The target was a bacterial PqqD family protein.

Target sequence: MAILPMPQTALVLVADVSVIFRSDANGGGVLYHPGSDRAYSVNQLGASIWMLLRKEISSGEIISQMQASLSPDNPPSLREDVEAFLASLVENELAHASE

Starting nanobody, numbered sequentially along the chain: DVQLVESGGGLVHPGGSLRLSCAASGRTSSIKLMGWFRQAPGKDREFVAAILWSGIMMYYADSVQGRFTISRDNDKNSVYLQMNSLKPEDTAVYYCAARRNFLGVYGERDYDYWGRGTQVTVSS

All structures and binding changes described here were predicted by computer, not measured in the lab.

Y106->E was predicted to leave binding to the target essentially unchanged. In the binder's CDR3, the tyrosine had rested against target R38, and glutamate formed a salt bridge with that arginine instead. One interaction apparently paid for the other, and the starting design remained the reference, the best so far.

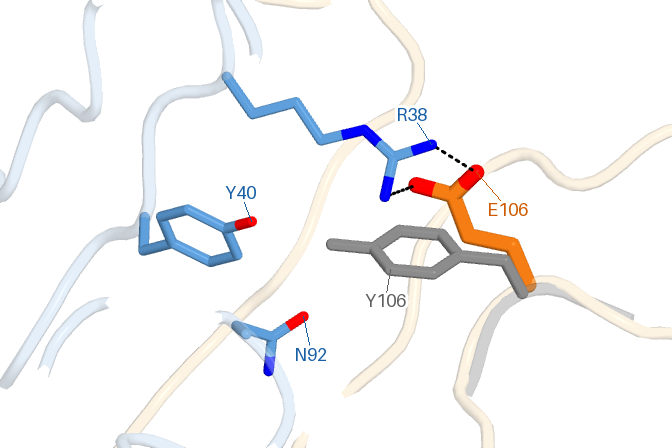
Y106->E near target R38, Y40 and N92, with the old side chain in gray, the new one in orange and target residues in blue. In every panel, a dashed line is a polar contact in that particular model; the discussion ignores those that don't recur across predictions.

The S54->Y substitution sharply reduced predicted affinity. This CDR2 serine had sat against target D81, whereas the tyrosine variant could not be placed reliably on the target. A large ring may not fit there.

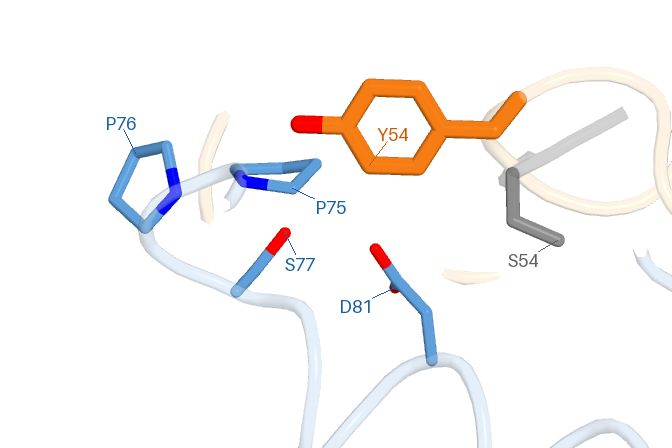
S54->Y with target P75, P76, S77 and D81.

When the binder took on M57->G, its modelled engagement with the target was severely impaired. The CDR2 methionine had covered target Y40, F85 and L89, and no dependable complex emerged without it. Glycine presumably left this hydrophobic patch bare and made the loop more flexible.

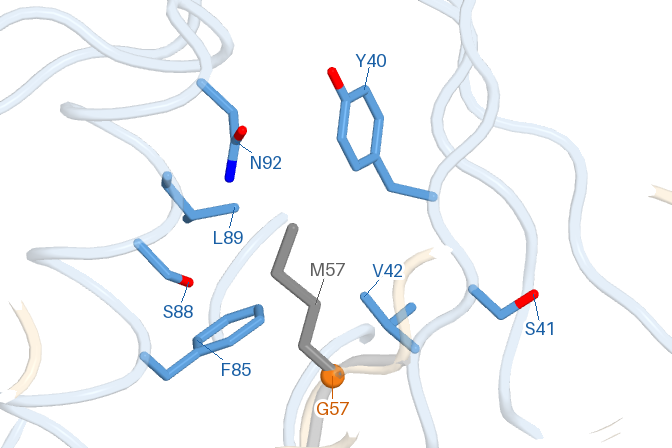
M57->G with target Y40, F85 and L89 among the surrounding residues.

S54->K greatly weakened predicted binding. Although the binder's serine lay next to the acidic target D81, a positive charge brought no benefit, and the binding mode became uncertain. Opposite charges help only when the geometry lets them meet.

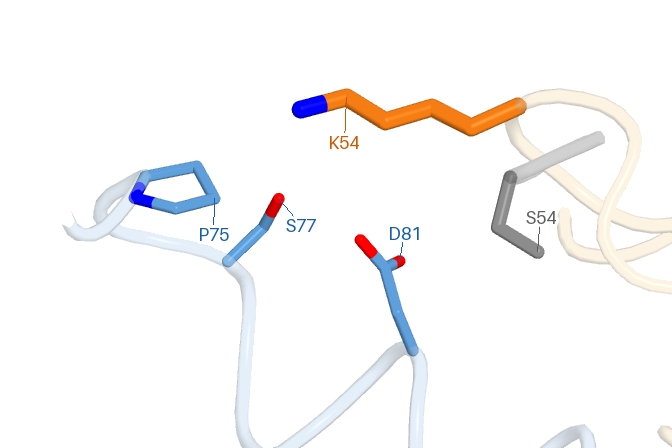
S54->K with target P75, S77 and D81.

The D110->E substitution greatly enhanced predicted affinity, and this variant became the reference. Neither acid at this CDR3 position touched the target consistently, although binder Y59 gained a hydrogen bond to target N92. The effect may have been indirect, since the local contacts did not explain it.

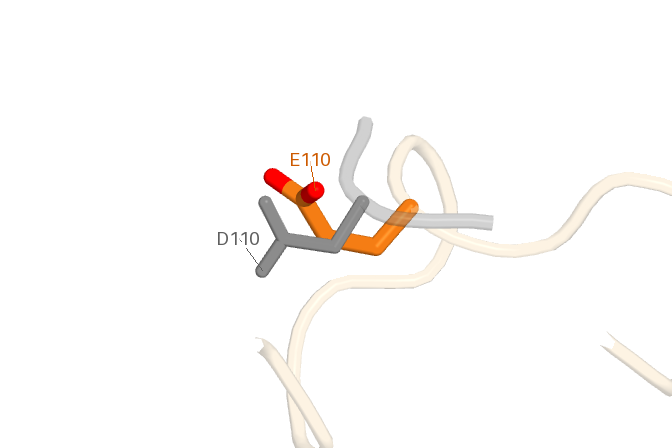
D110->E, with no target residue close enough to be drawn.

With I56->F, the binder's modelled engagement was preserved at about the same level. Both CDR2 residues made a backbone-to-backbone hydrogen bond with target N43 and contacted target L45, D81 and F85. The ring reached further, to target I49 and V82, but lost the packing against N43. The pocket seemed to accept an aromatic without rewarding it here, so the reference stayed.

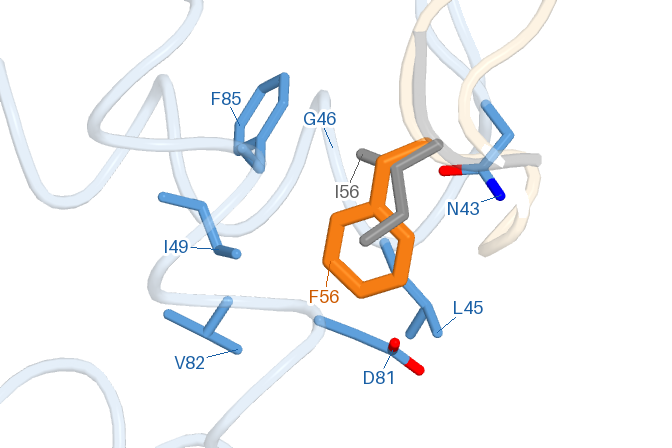
I56->F with target N43, L45, I49, D81, V82 and F85.

L52->D/I56->Y strengthened predicted binding and became the new reference. Binder L52 had only grazed target F85 and S88, while aspartate settled against S88 and hydrogen-bonded to it. Binder Y56 kept the isoleucine's contacts and added target G46, I49 and V82.

Elsewhere, binder W53 gained a hydrogen bond to target E80 and packing against E80 and A84. Binder K32 lost its salt bridge to target E80, and binder F102 and L103 drew away from target A84 and E91, respectively. A polar partner for S88 and a fuller pocket could both have helped, but their contributions could not be separated.

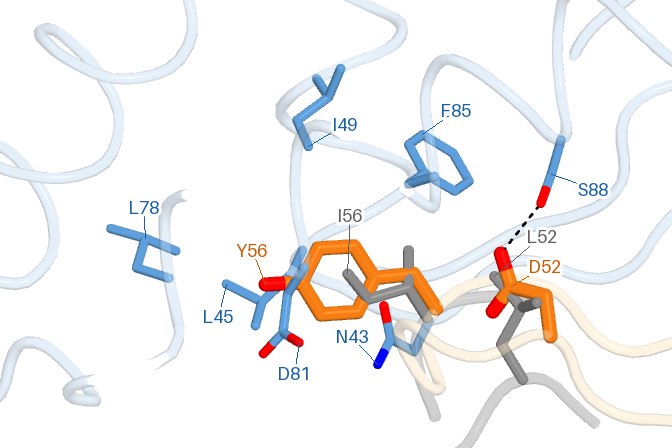
L52->D/I56->Y with target residues including N43, L45, I49, F85 and S88.

The M58->Y substitution markedly reduced predicted affinity. Like methionine, tyrosine paired its CDR2 backbone with target S41 and lay against target S41 and V42, and it also reached N43. However, binder G55 lost its backbone hydrogen bond to target N43, and binder Y60 lost touch with target S41. The rigid ring may have nudged its neighbours away from the target's strand.

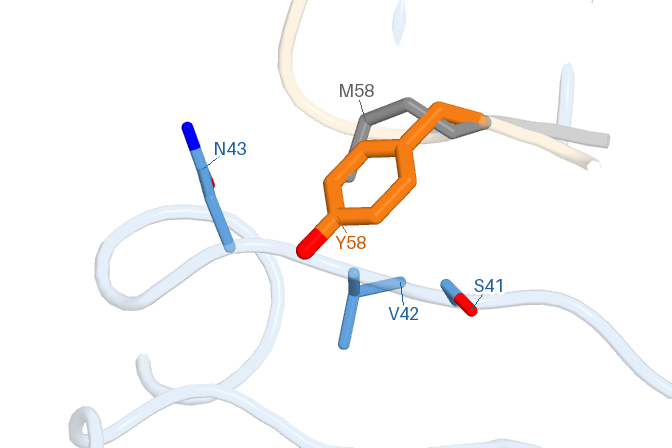
M58->Y with target S41, V42 and N43.

Once the binder carried Y56->F/F102->L/Y106->E, its modelled engagement was impaired, and the reference was kept. Binder F56 retained the tyrosine's contacts except for target V82, and L102 in CDR3 met target A87 and E91 as phenylalanine had. Binder E106, however, had no lasting contact, where tyrosine had leaned on target R38. That loss was a plausible cause, though this variant could not isolate it.

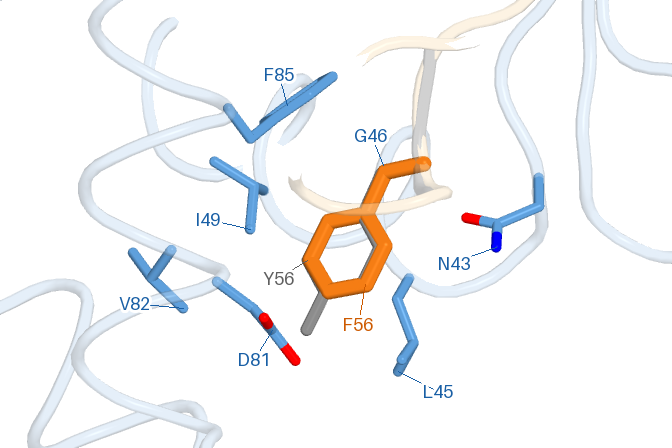
The Y56->F part of the variant, with target N43, L45, G46, I49, D81, V82 and F85.

D52->S/F102->S substantially weakened predicted binding. Neither serine held on to the target, so binder position 52 gave up its hydrogen bond to target S88 and position 102 its cover of target A87 and E91. Binder W53 also let go of target E80 and A84. Both replacements were probably too short to reach the helix, and either could have driven the decline.

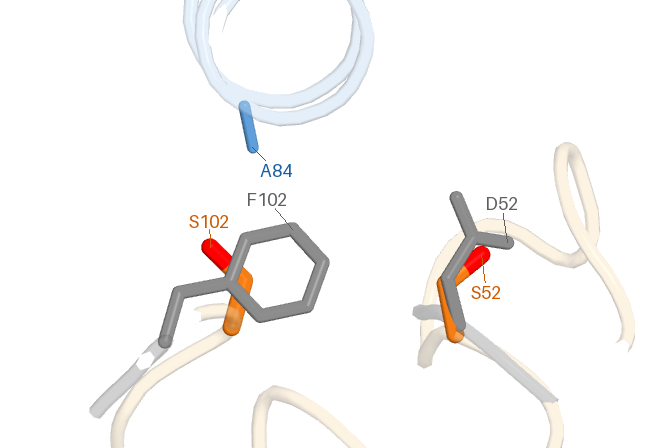
D52->S/F102->S near target A84, with the old binder laid onto the new pose.

The D52->I/S54->R/Y106->Q substitutions strongly reduced predicted affinity. The original binder residues had engaged target S88, D81 with F85, and R38, respectively, but the variant found no convincing placement. Isoleucine could not supply the aspartate's hydrogen bond, and arginine echoed the earlier trouble with lysine at 54. The blame could not be pinned on one change.

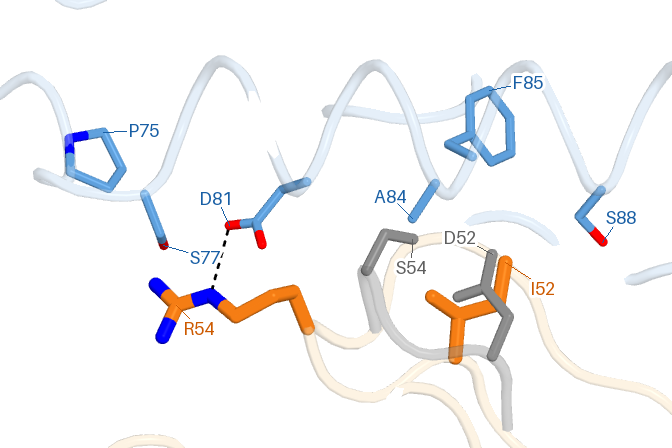
D52->I and S54->R with target residues including D81, F85 and S88.

When the binder took on Y56->F/M57->F/L103->S, its modelled engagement was enhanced, and the variant became the reference. Binder M57 had been touching target F85, S88 and L89, and phenylalanine extended this to Y40, N92 and L94. Binder F56 stayed in its pocket, though without target V82. In CDR3, serine lost the leucine's marginal contact with target E91, and F102 slipped off target A87. Fuller coverage of the hydrophobic patch by F57 was the likeliest benefit, although it was not tested alone.

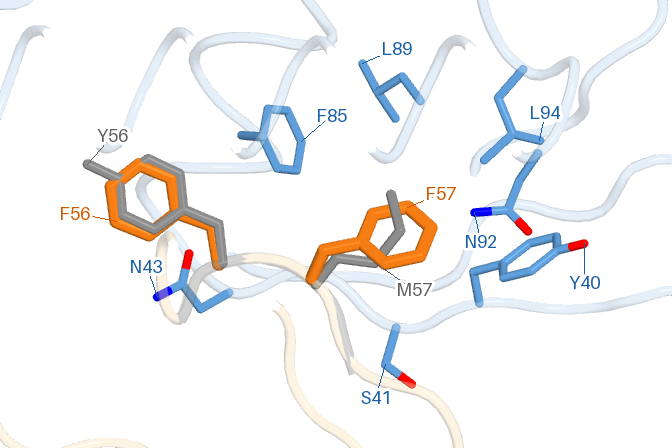
Y56->F and M57->F with target Y40, S41, N43, F85, L89, N92 and L94.

Y106->E, tried on this newer reference, weakened predicted binding. The binder's tyrosine now hydrogen-bonded to target R38 as well as packing against it, while glutamate only brushed it. Binder Y59 and F102 picked up target A39 and S88, respectively, but Y59 lost its hydrogen bond to target N92. Glutamate seemed an adequate replacement only when it actually formed the salt bridge, as in the first variant.

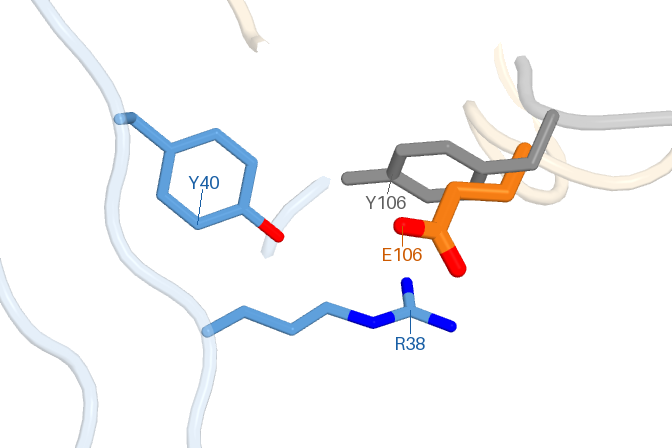
Y106->E with target R38 and Y40.

The Y59->F substitution drastically reduced predicted affinity. This CDR2 tyrosine had lain against target Y40 and hydrogen-bonded to target N92, and with phenylalanine the complex could no longer be modelled with confidence. Only a hydroxyl had been removed, which suggested that the hydrogen bond was an important anchor.

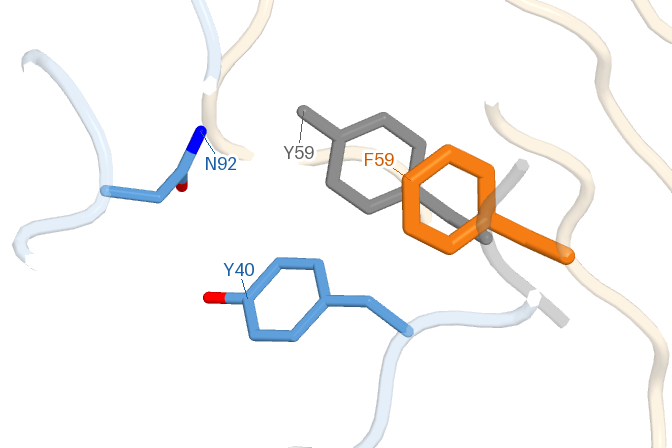
Y59->F with target Y40 and N92.

With F57->E, the binder's modelled engagement was badly impaired. The phenylalanine had spanned target Y40, F85, S88, L89, N92 and L94, while the glutamate variant had no trustworthy binding mode. Burying a charge against this largely nonpolar surface would probably be costly.

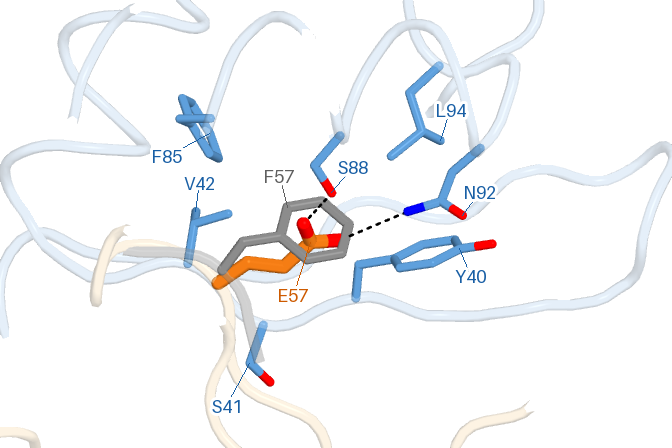
F57->E with target residues including Y40, F85, S88, N92 and L94.

S54->A greatly weakened predicted binding. The binder's serine had nestled against target D81 and F85, and even alanine left the placement uncertain. Bulk alone therefore could not account for the results at this position. The hydroxyl may have mattered, perhaps for the shape of the loop, though the contacts did not show how.

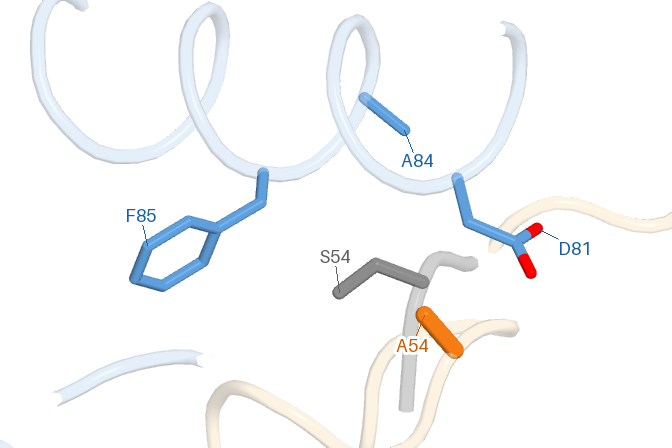
S54->A with target D81, A84 and F85.

The F102->L substitution enhanced predicted affinity and was carried into the reference. The binder's phenylalanine had been touching only target E91, whereas leucine reached both A87 and E91. A compact hydrophobic side chain apparently fitted this stretch of helix better. The gain also hinted that leucine had not caused the decline in the earlier triple variant containing it.

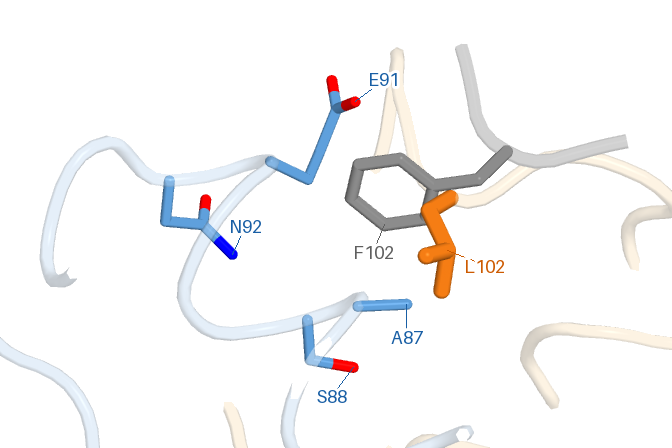
F102->L with target A87, S88, E91 and N92.

When the binder took on F57->V, its modelled engagement was heavily impaired. Valine still touched target Y40 and F85 but fell short of S88, L89, N92 and L94. Binder D52, Y59 and Y60 also lost interactions with target S88, N92 and S41, respectively. New contacts from binder F56 to target V82 and binder L102 to target S88 did not compensate. The site seemed to need reach as well as hydrophobicity.

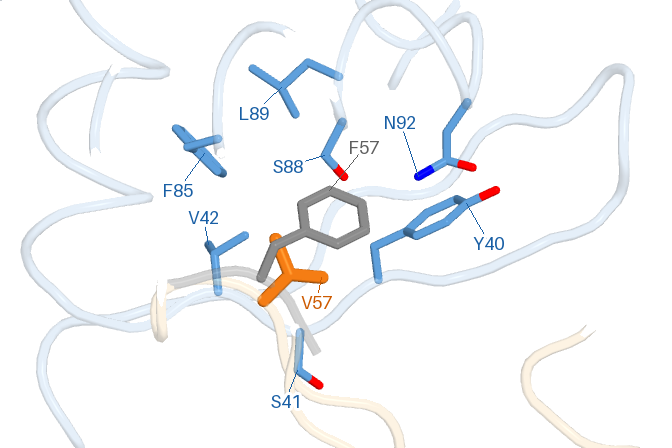
F57->V with target residues including Y40, F85, S88, L89 and N92.

G55->V/F56->P severely weakened predicted binding. Both original CDR2 residues had hydrogen-bonded to target N43 through their backbones, and F56 had filled the pocket beside target L45, I49 and F85. The variant yielded no reliable complex. Proline lacks a backbone NH and valine disfavors turns that glycine allows, so either could have distorted the loop.

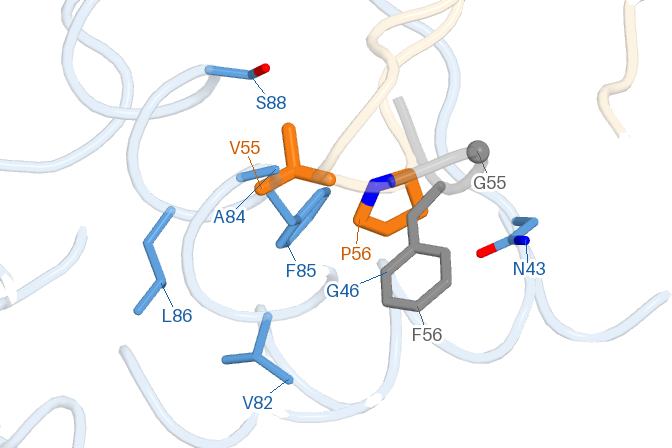
G55->V/F56->P laid onto the earlier design's pose, with target residues including N43, G46, V82 and F85.

The best design overall carried L52->D/I56->F/M57->F/F102->L/L103->S/D110->E. It had a confidently modelled interface and was predicted to bind far better than the starting nanobody.

Final sequence: DVQLVESGGGLVHPGGSLRLSCAASGRTSSIKLMGWFRQAPGKDREFVAAIDWSGFFMYYADSVQGRFTISRDNDKNSVYLQMNSLKPEDTAVYYCAARRNLSGVYGEREYDYWGRGTQVTVSS

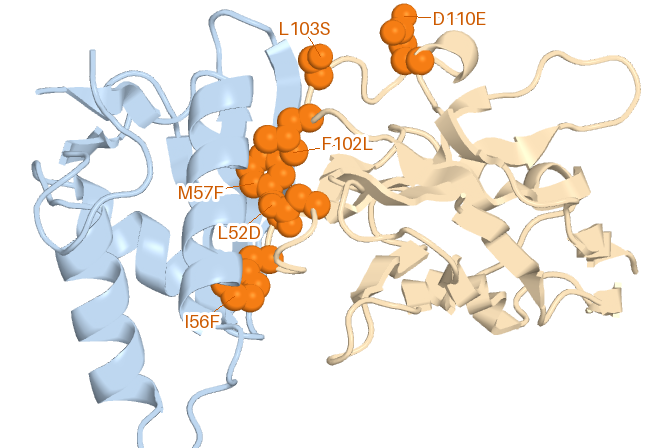
The final complex, with the target in pale blue, the binder in pale orange and side chains that differ from the start as orange spheres.

For this target, the predictions favored an interface carried by the binder's CDR2, with backbone hydrogen bonds from positions 55, 56 and 58 to target N43 and S41. Binder position 56 suited a sizeable hydrophobic or aromatic residue near target L45, I49 and F85. Position 57 needed a large nonpolar side chain across target Y40, F85 and L89, with phenylalanine in the best design. Around this core, the predictions favored binder D52 and Y59 as hydrogen-bond partners for target S88 and N92, serine at 54, and methionine over tyrosine at 58.

In the binder's CDR3, they favored leucine at 102 against target A87 and E91, tyrosine at 106 against target R38, and glutamate at 110 despite its lack of steady contact. They argued against replacing binder S54, removing the Y59 hydroxyl, putting a small or acidic residue at 57, or constraining the backbone at 55 and 56.